# Redesigning a nanobody against a C2 domain-containing protein

Our target was a C2 domain-containing protein from Chondrichthyes.

Target sequence: MSAPDHDWFPTHLRVTVIRARGLRPKGKNGLNKCYTVIQLGEEKFVTSVKEGTLNPEWKEQCSLQLPLVLDSSDKWVLHLVVKQSNAVTPDKFLGHVFSLCFLFDRWYSLISKPNKAVKNRGQLQLTFQFLRDNMTASSYELSKFCERGKVHHLAF

Starting nanobody, numbered sequentially along the chain: QVQLVESGGGLVQAGGSLRLSCAASGSNFYELEIGWYRQAPGKQRELVAAIFLFDDIDYADSVKGRFTISRDNAKNTVYLQMNSLKPGDTAVYYCNLVVLRGGRQYNYWGQGTQVTVSS

This is the structural model for those sequences.
Amino acid sequence: MSAPDHDWFPTHLRVTVIRARGLRPKGKNGLNKCYTVIQLGEEKFVTSVKEGTLNPEWKEQCSLQLPLVLDSSDKWVLHLVVKQSNAVTPDKFLGHVFSLCFLFDRWYSLISKPNKAVKNRGQLQLTFQFLRDNMTASSYELSKFCERGKVHHLAF
Amino acid sequence: QVQLVESGGGLVQAGGSLRLSCAASGSNFYELEIGWYRQAPGKQRELVAAIFLFDDIDYADSVKGRFTISRDNAKNTVYLQMNSLKPGDTAVYYCNLVVLRGGRQYNYWGQGTQVTVSS
């Protein structure tokens, strides 16, 4: 079932992973080889690896397809995981953050895996932009999308 | 509604093996992590093994090399293969599922299955 065409609706979410700061050391010599994995539903993006730092700067962006069909599924959770790349041992978890509503351009605190002790894992700086083909969503459209929940506002 | 059904516990001699199973039911959630915890009498519940997103697996140091966690997505079942069991592995083993639903995190626990390792 498709939404009516009388209102402007975004089709994609552009996520920019700007940088992280204050990451816990998991690499050699107390410095990391950091990358970020971004997932929204079945859409996935992985940044480049930034070496020799606890404060990586990526300035990398991706466009993730937004769900257009209303159902009760939470498959549209935006989830970002920061990891340490290792050559010999498995890659290490550094922290994660998730949310789709109230997406503000800001620093987000990275949190631990479920059932783990709360730790200071640093922060991840993100920006967000809603897209529809050749057009950028206005601030009005972004407020509407988040205020009413993406599912209800995407399907009249 | 999420439900977890555990099986596979029992009594086994030291050096033996057991395979625990946990069947998860329910829909319309984003699975964040699934795994196994254990609690021995008088001790705190502790992680045994868990599968986090993107096949990121954690094991407790005390079980590394002896236990293997795996998942059968078709059956929505997580397994814990326990080899080279020691008396110190005696505990109630709990299946744990952590999900996101409606923007909130929910933590589900099974009723537990007893594992007893005799010398």
């Amino acid at each position: 079932m498709s939404a009516p065409d009388h209102d402007w609706f975004p089709t994609h979410l552009r996520v920019t992973v700007i940088r992280a700061r204050g990451l816990r050391p998991k690499g050699k010599n107390g410095l990391n080889k950091c990358y970020t994995v971004i997932q929204l539903g079945e859409e996935k993006f992985v940044t480049s690896v930034k070496e020799g730092t606890l404060n990586p700067e990526w300035k990398e962006q991706c466009s993730l397809q937004l769900p257009l069909v209303l159902d009760s599924s939470d498959k549209w959770v935006l989830h970002l995981v920061v990891k340490q790349s290792n050559a010999v041992t498995p890659d290490k978890f550094l922290g994660h953050v998730f949310s789709l509503c109230f997406l503000f351009d800001r620093w987000y605190s990275l949190i631990s895996k479920p059932n783990k002790a709360v730790k200071n894992r640093g922060q991840l700086q993100l920006t967000f932009q809603f897209l529809r083909d050749n057009m950028t969503a206005s601030s009005y459209e972004l407020s509407k999308f988040c205020e009413r929940g993406k599912v209800h506002h995407l399907a009249f | 509604q999420v439900q977890l059904v555990e099986s596979g516990g029992g009594l086994v001699q030291a050096g033996g093996s057991l395979r625990l199973s946990c069947a998860a039911s329910g829909s319309n959630f984003y699975e964040l992590e699934i795994g196994w915890y254990r609690q021995a009498p008088g001790k705190q519940r502790e992680l045994v093994a868990a599968i986090f997103l993107f096949d990121d697996i954690d094991y407790a140091d005390s079980v590394k090399g002896r236990f293997t966690i795996s998942r059968d997505n078709a059956k929505n079942t997580v397994y814990l293969q326990m080899n080279s069991l020691k008396p110190g592995d005696t505990a109630v083993y709990y299946c744990n599922l952590v999900v996101l639903r409606g923007g909130r995190q929910y933590n589900y626990w099974g009723q537990g299955t007893q594992v007893t390792v005799s010398s």

Every structure and binding outcome here came from computation, with nothing measured.

## Trial 1: Y30R+L32M+D56E+G102F

We began with Y30R+L32M+D56E+G102F, which was predicted to be severely damaging. In the starting design, our incumbent, the binder's Tyr30 in CDR1 lay against the target's Val77 and hydrogen-bonded to His79, while Leu32 met the target's His96 and Pro114. Asp56 in CDR2 formed salt bridges to the target's Lys83 and Lys113, and the backbone of Gly102 in CDR3 hydrogen-bonded to its Asp74. The variant had no reliable placement, so we could not single out a cause.

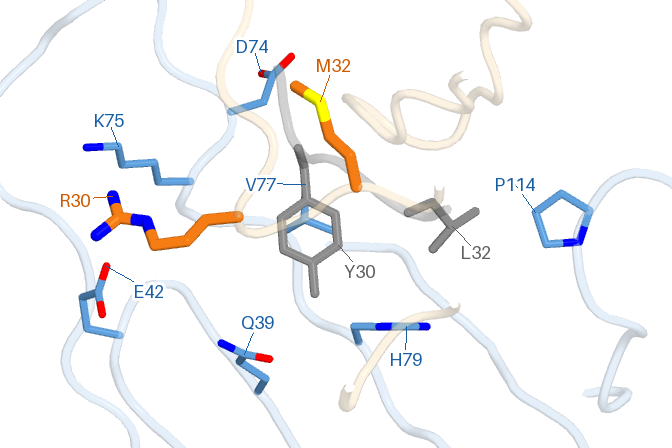
Y30R and L32M are overlaid on the earlier pose, with old side chains gray, new ones orange and target residues, including Val77, His79 and Pro114, blue. Each close-up shows one of several predicted models, with close polar atoms joined by dashes; the discussion ignores those that don't recur across predictions.

## Trial 2: L32F+D56S

Heavy damage was predicted for L32F+D56S, and the binding mode became uncertain. Phenylalanine may have crowded the space Leu32 filled by the target's His96 and Pro114, while serine lacked the charge that had paired Asp56 with the target's lysines. Either could have mattered.

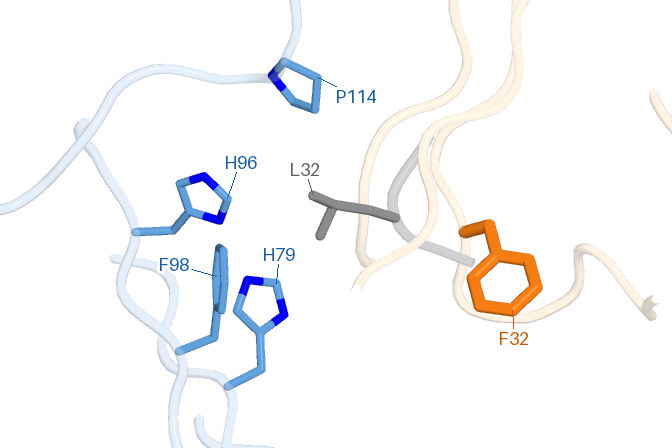
L32F is superimposed on the earlier pose near the target's His96 and Pro114.

## Trial 3: Y30S+L32S

Y30S+L32S was predicted to be highly damaging, leaving no trustworthy complex. Two small polar side chains replaced the CDR1 residues that had covered the target's Val77, His79, His96 and Pro114. I took this to suggest that the patch needed nonpolar bulk from at least one of them.

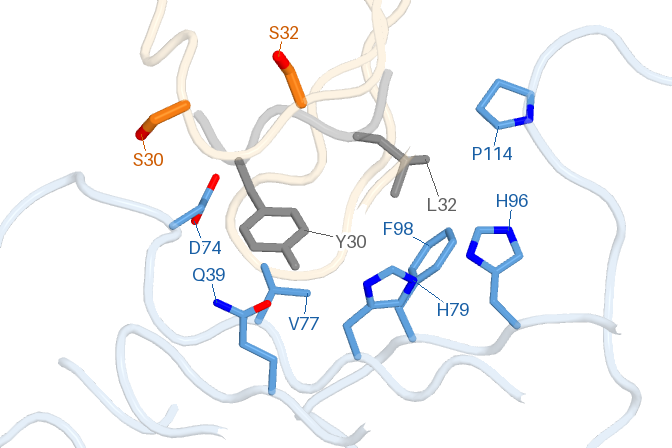
Y30S and L32S appear on the earlier pose with the target's Val77, His79, His96 and Pro114.

## Trial 4: Y30Q+E33Q+F52D+R101Y

For Y30Q+E33Q+F52D+R101Y, the prediction was severe damage, with no dependable pose. Consider the binder's Phe52 in CDR2, which had nestled among the target's Val81, Phe93, His96, Lys113 and Pro114. Aspartate seemed ill suited to that largely nonpolar site, but Tyr30's ring went too. Binder Glu33 had touched the target's Pro114, and Arg101 had only grazed its Asp74.

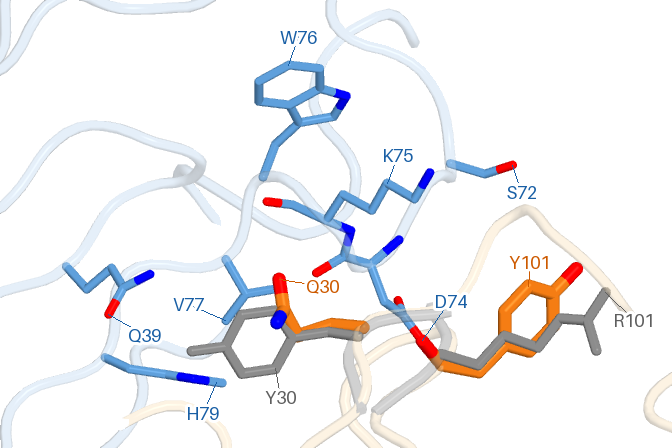
Y30Q and R101Y are shown near the target's Asp74, Val77 and His79.

## Trial 5: L32M+D58E+L100N+G102L

L32M+D58E+L100N+G102L was predicted to be very damaging, and the binder could not be placed with confidence. Its Asp58 in CDR2 had formed salt bridges with the target's Lys113 and Lys116; glutamate kept the charge but altered the reach. Asparagine put a polar group where Leu100 in CDR3 had met the target's Val77 and Phe98. With Leu32 and Gly102 also replaced, the cause stayed open.

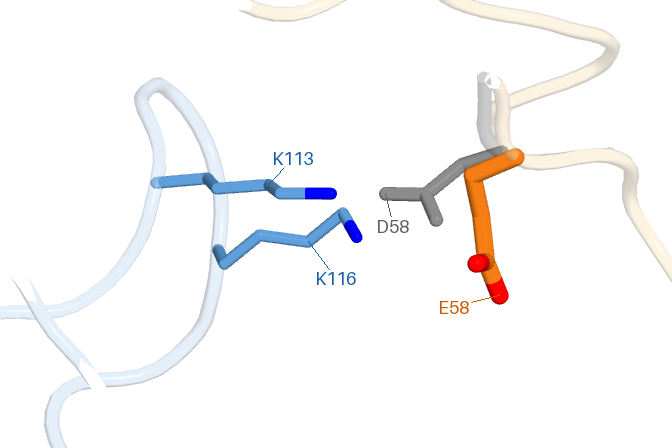
D58E is laid onto the earlier pose beside the target's Lys113 and Lys116.

## Trial 6: R104V

The single change R104V was predicted to be advantageous, and this variant became the incumbent. Neither arginine nor valine at this CDR3 position held a lasting contact with the target, so the contacts did not explain the gain.

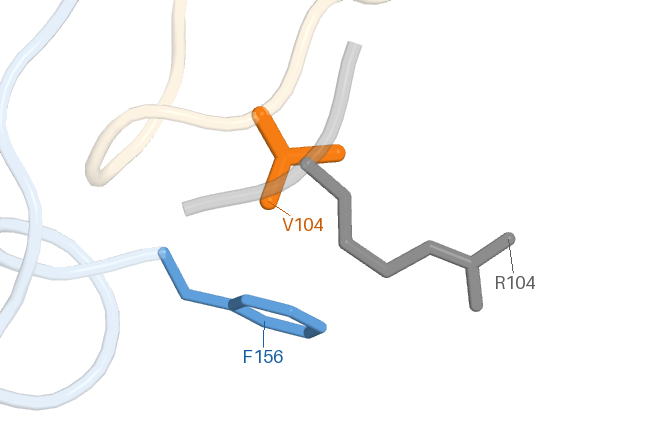
R104V is shown with the target's Phe156.

## Trial 7: L32F+E33D+F52T+N96L

Modelling marked L32F+E33D+F52T+N96L as strongly damaging, with no settled binding mode. The binder's Leu32, Glu33 and Phe52 had all touched the target's Pro114, and Asn96 in CDR3 had hydrogen-bonded to the neighbouring Asn115. Threonine offered far less surface than Phe52, and a leucine side chain could not make that bond. Together, the changes probably undid the fit around this target loop.

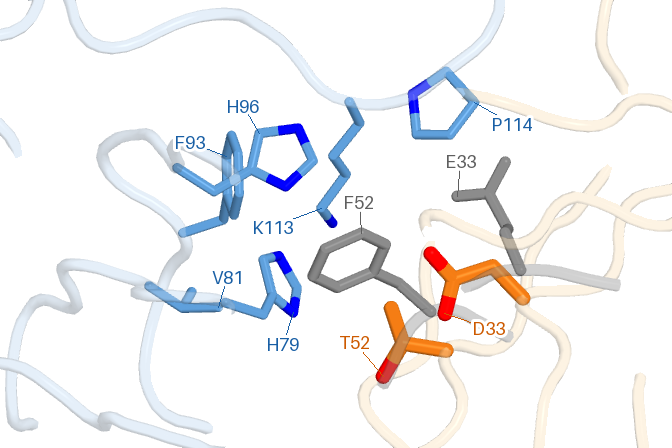
F52T and E33D are overlaid on the earlier pose near the target's Val81, Phe93, His96 and Pro114.

## Trial 8: L100I+V104T

L100I+V104T was predicted to be advantageous and gave us a new incumbent. The binder's Ile100 rested against the target's Val77 and Phe98, as leucine had, and Thr104, like valine, made no persistent contact. Elsewhere, binder Tyr30 gained a hydrogen bond to the target's Gln39. Isoleucine's different branching may have suited the hydrophobic patch, though this trial could not separate the two changes.

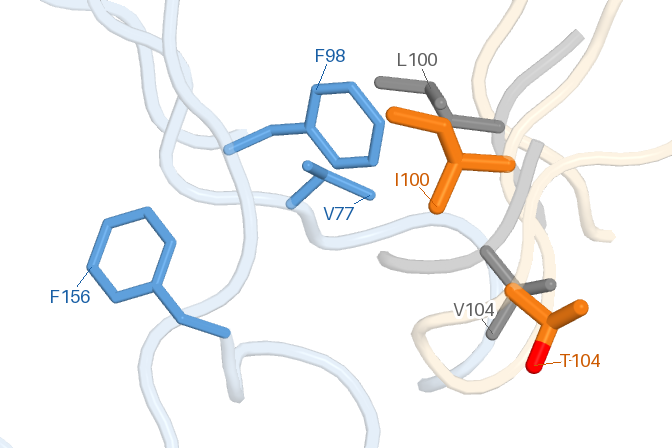
L100I and V104T appear with the target's Val77, Phe98 and Phe156.

## Trial 9: E33Q+T104V

E33Q+T104V was predicted to be tolerated, and the incumbent stayed. In CDR1, Gln33 kept glutamate's contact with the target's Pro114 and also reached Asn115, while binder position 104 still had no stable partner. Apparently position 33 did not need a negative charge.

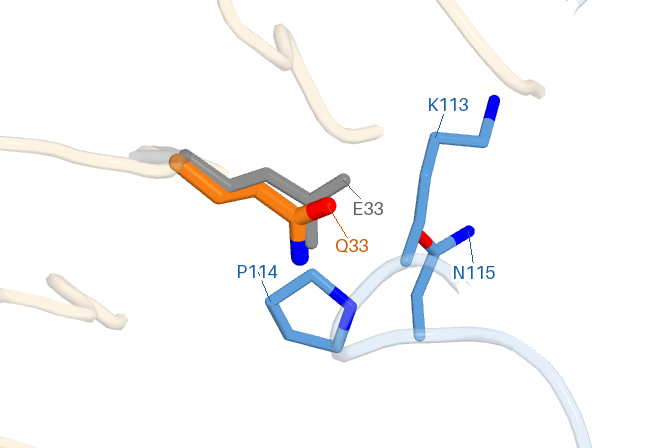
E33Q is shown beside the target's Lys113, Pro114 and Asn115.

## Trial 10: Q105E

The prediction for Q105E was essentially neutral, so it was not kept. Both side chains at this CDR3 position merely brushed the target's Phe98 and Pro114, which may be why the added charge mattered little. Binder Phe54 picked up the target's Lys44, while Tyr30 lost its bond to the target's Gln39.

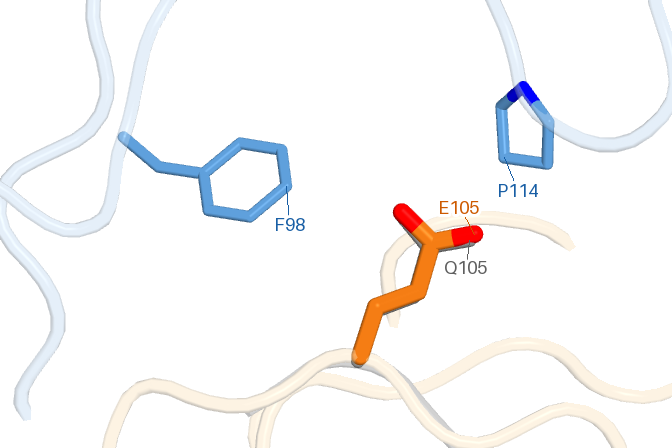
Q105E appears near the target's Phe98 and Pro114.

## Trial 11: D58F

On its own, D58F was predicted to be severely damaging, and no credible pose remained. Here we could assign the loss to one position. The binder's aspartate had paired with the target's Lys113 and Lys116, and an uncharged ring could form neither salt bridge. Lost charge pairing was the likely reason, although added bulk may have contributed.

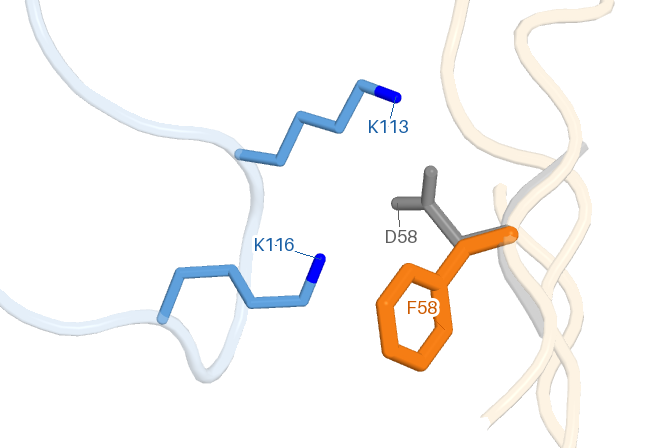
D58F is superimposed on the earlier pose by the target's Lys113 and Lys116.

## Trial 12: F54M

F54M was predicted to be tolerated, without displacing the incumbent. In CDR2, Phe54 had leaned on the target's strand residues Val37, Gln39 and Val81. Methionine kept no consistent contact, and binder Tyr30 lost its bond to the target's Gln39. Those losses did not explain an unchanged outcome, but the ring appeared dispensable.

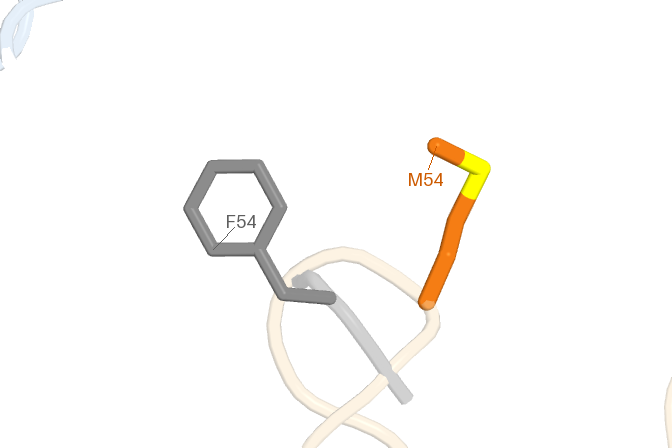
F54M is shown with the old binder laid onto the new pose and no target residue close enough to draw.

## Trial 13: F54L+D56Y

With F54L+D56Y, predicted binding suffered badly and the placement became unreliable. Leucine reduced the side chain facing the target's Val37, Gln39 and Val81, and tyrosine removed the charge behind Asp56's salt bridge to the target's Lys113. Since binder position 54 had accepted methionine, I suspected D56Y more, though it was never tried alone.

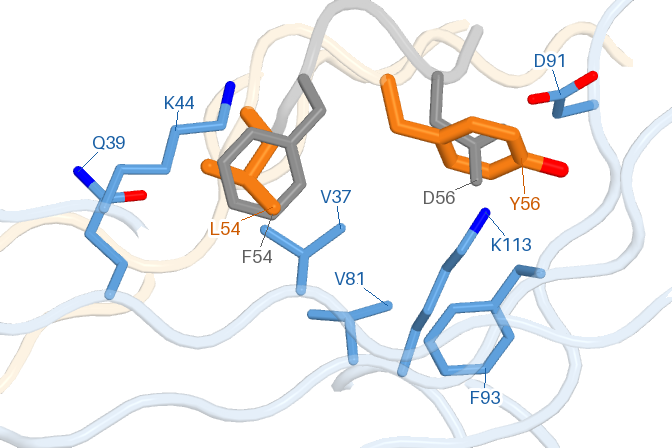
F54L and D56Y appear with the target's Val37, Gln39, Val81 and Lys113.

## Trial 14: F29Q+I100D

F29Q+I100D was predicted to be highly damaging. The binder's Phe29 in CDR1 had only skimmed the target's Asp74 and Lys75, and glutamine made no lasting contact. Asp100 still met the target's Val77 and Phe98 and added His79, but a charge against that hydrophobic patch was probably costly.

The effects also spread. Binder Tyr30 lost its hydrogen bond to the target's His79, Leu32 traded the target's His96 for His79, and Arg101 left the target's Asp74.

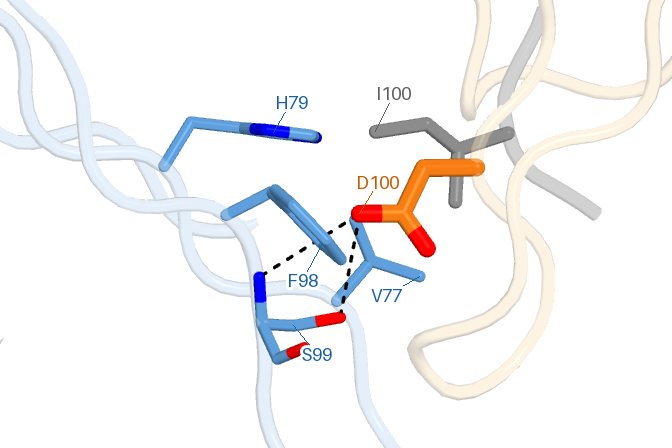
I100D is shown among the target's Val77, His79 and Phe98.

## Trial 15: F29H+E33Q+T104V+Q105E

F29H+E33Q+T104V+Q105E was predicted to be advantageous, and the whole set passed into a new incumbent. The binder's His29, like phenylalanine, only skimmed the target's Asp74 and Lys75, while Gln33 added the target's Asn115 to its Pro114 contact. Glu105 now lay firmly against the target's Phe98, and Val104 brushed it, although Arg101 lost the target's Asp74.

Recall that three of these changes had been merely tolerated in earlier trials. The gain could have come from His29 or from the combination, perhaps through better coverage of Phe98.

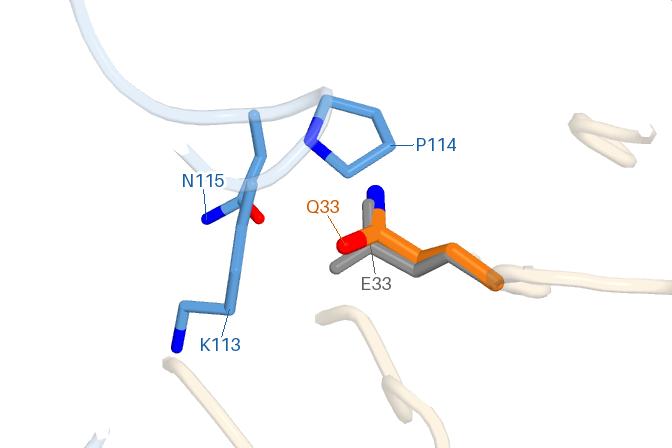
E33Q appears alongside the target's Lys113, Pro114 and Asn115.

## Trial 16: H29N+Y30L+F52H+F54L

Severe damage was predicted for H29N+Y30L+F52H+F54L. The binder's Leu30 lost tyrosine's hydrogen bonds to the target's Gln39 and His79 and only grazed Asp74 and Val77. His52 retained just Lys113 from the target pocket phenylalanine had filled. Leu54 kept the target's Val37 and Val81 but lost Gln39, and Asn29 stayed peripheral. The losses at binder positions 30 and 52 seemed the likeliest causes.

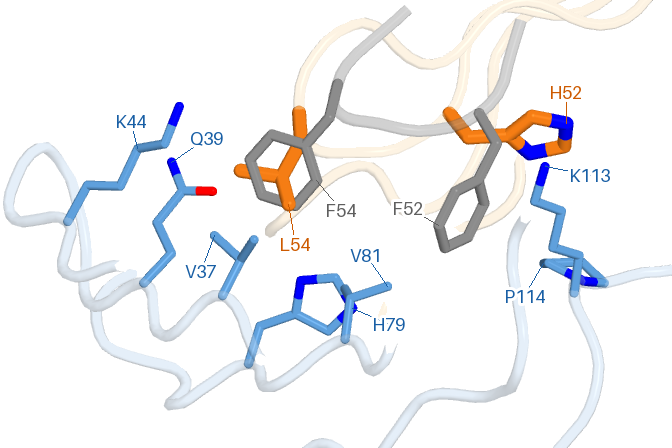
F54L and F52H are shown with the target's Val37, Val81, Lys113 and Pro114.

## Trial 17: Q33Y+I100W

Q33Y+I100W was predicted to be strongly damaging. The binder's Tyr33 kept the target's Pro114 but lost Asn115, and Trp100 kept Phe98 but lost Val77. Binder Tyr30 also lost its bond to the target's Gln39 and its close fit against His79, and Leu32 left the target's His96. Larger rings may have pushed CDR1 out of position.

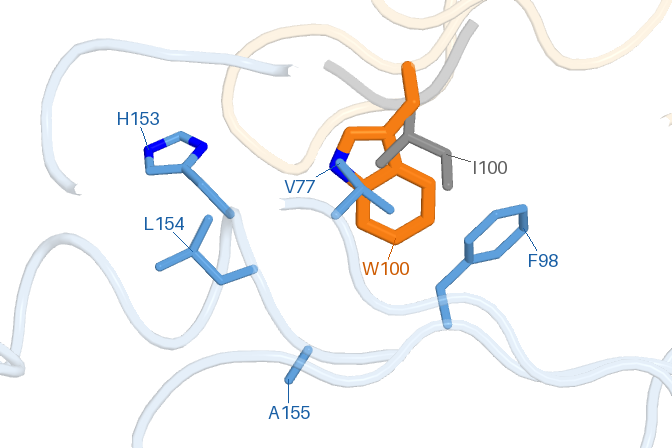
I100W appears near the target's Val77 and Phe98.

## Trial 18: F52I

F52I alone was predicted to be severely damaging. Isoleucine retained the target's Lys113 but lost Val81, Phe93, His96 and Pro114. New contacts elsewhere, including a hydrogen bond from the binder's framework Tyr37 to the target's Asn115, did not compensate. Hydrophobicity alone seemed insufficient. Since every variant replacing Phe52 fared poorly, I inferred that this pocket favored a broad, nonpolar ring.

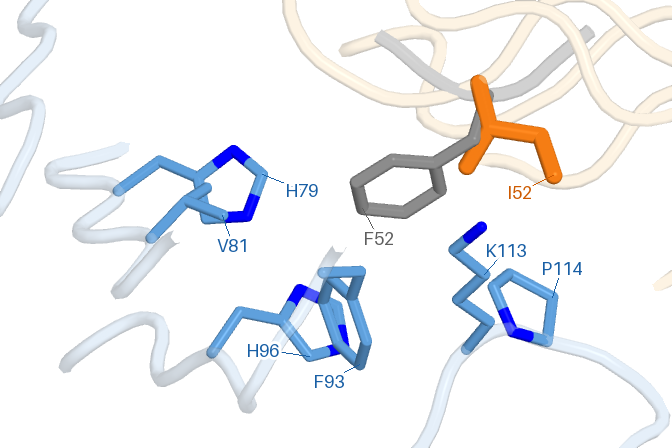
F52I is shown with the target's Val81, Phe93, His96, Lys113 and Pro114.

## The resulting design and what this target wants

The best design overall was the incumbent from trial 15, carrying F29H+E33Q+L100I+R104V+Q105E. It was predicted to bind far better than the starting nanobody, with a confidently modelled interface.

Final sequence: QVQLVESGGGLVQAGGSLRLSCAASGSNHYELQIGWYRQAPGKQRELVAAIFLFDDIDYADSVKGRFTISRDNAKNTVYLQMNSLKPGDTAVYYCNLVVIRGGVEYNYWGQGTQVTVSS

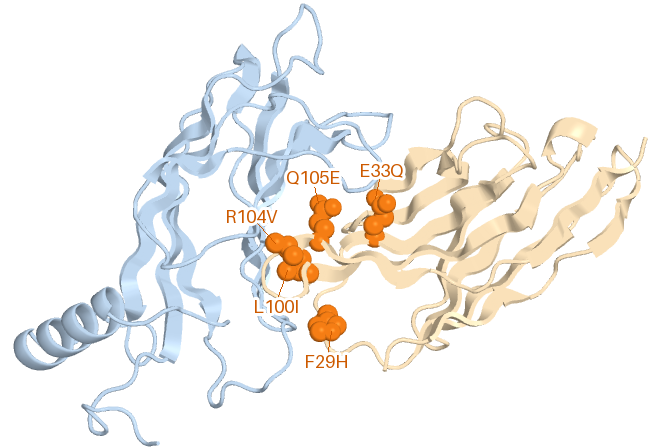
The whole final complex shows the target in pale blue, the binder in pale orange and side chains that differ from the start as orange spheres.

So what should you take away? The predictions favored keeping two binder residues whose importance single changes exposed: Phe52, set among the target's Val81, Phe93, His96, Lys113 and Pro114, and Asp58, paired with its Lys113 and Lys116.

On evidence from combined changes, they also favored binder Asp56 beside the target's Lys113, Tyr30 bonding to its Gln39 and His79, and Leu32 against its His96 and Pro114. Binder position 100 did best with a medium-sized aliphatic side chain over the target's Val77 and Phe98. Gly102, whose backbone bonded to the target's Asp74, was replaced only in variants predicted to be damaging.

The binder had more freedom at positions 33 (glutamate or glutamine), 54 (phenylalanine or methionine) and 105 (glutamine or glutamate), and valine was preferred to arginine at 104. The predictions argued against removing the acids facing the target's lysines, replacing the rings at binder positions 30 and 52, or putting a polar or oversized side chain at position 100.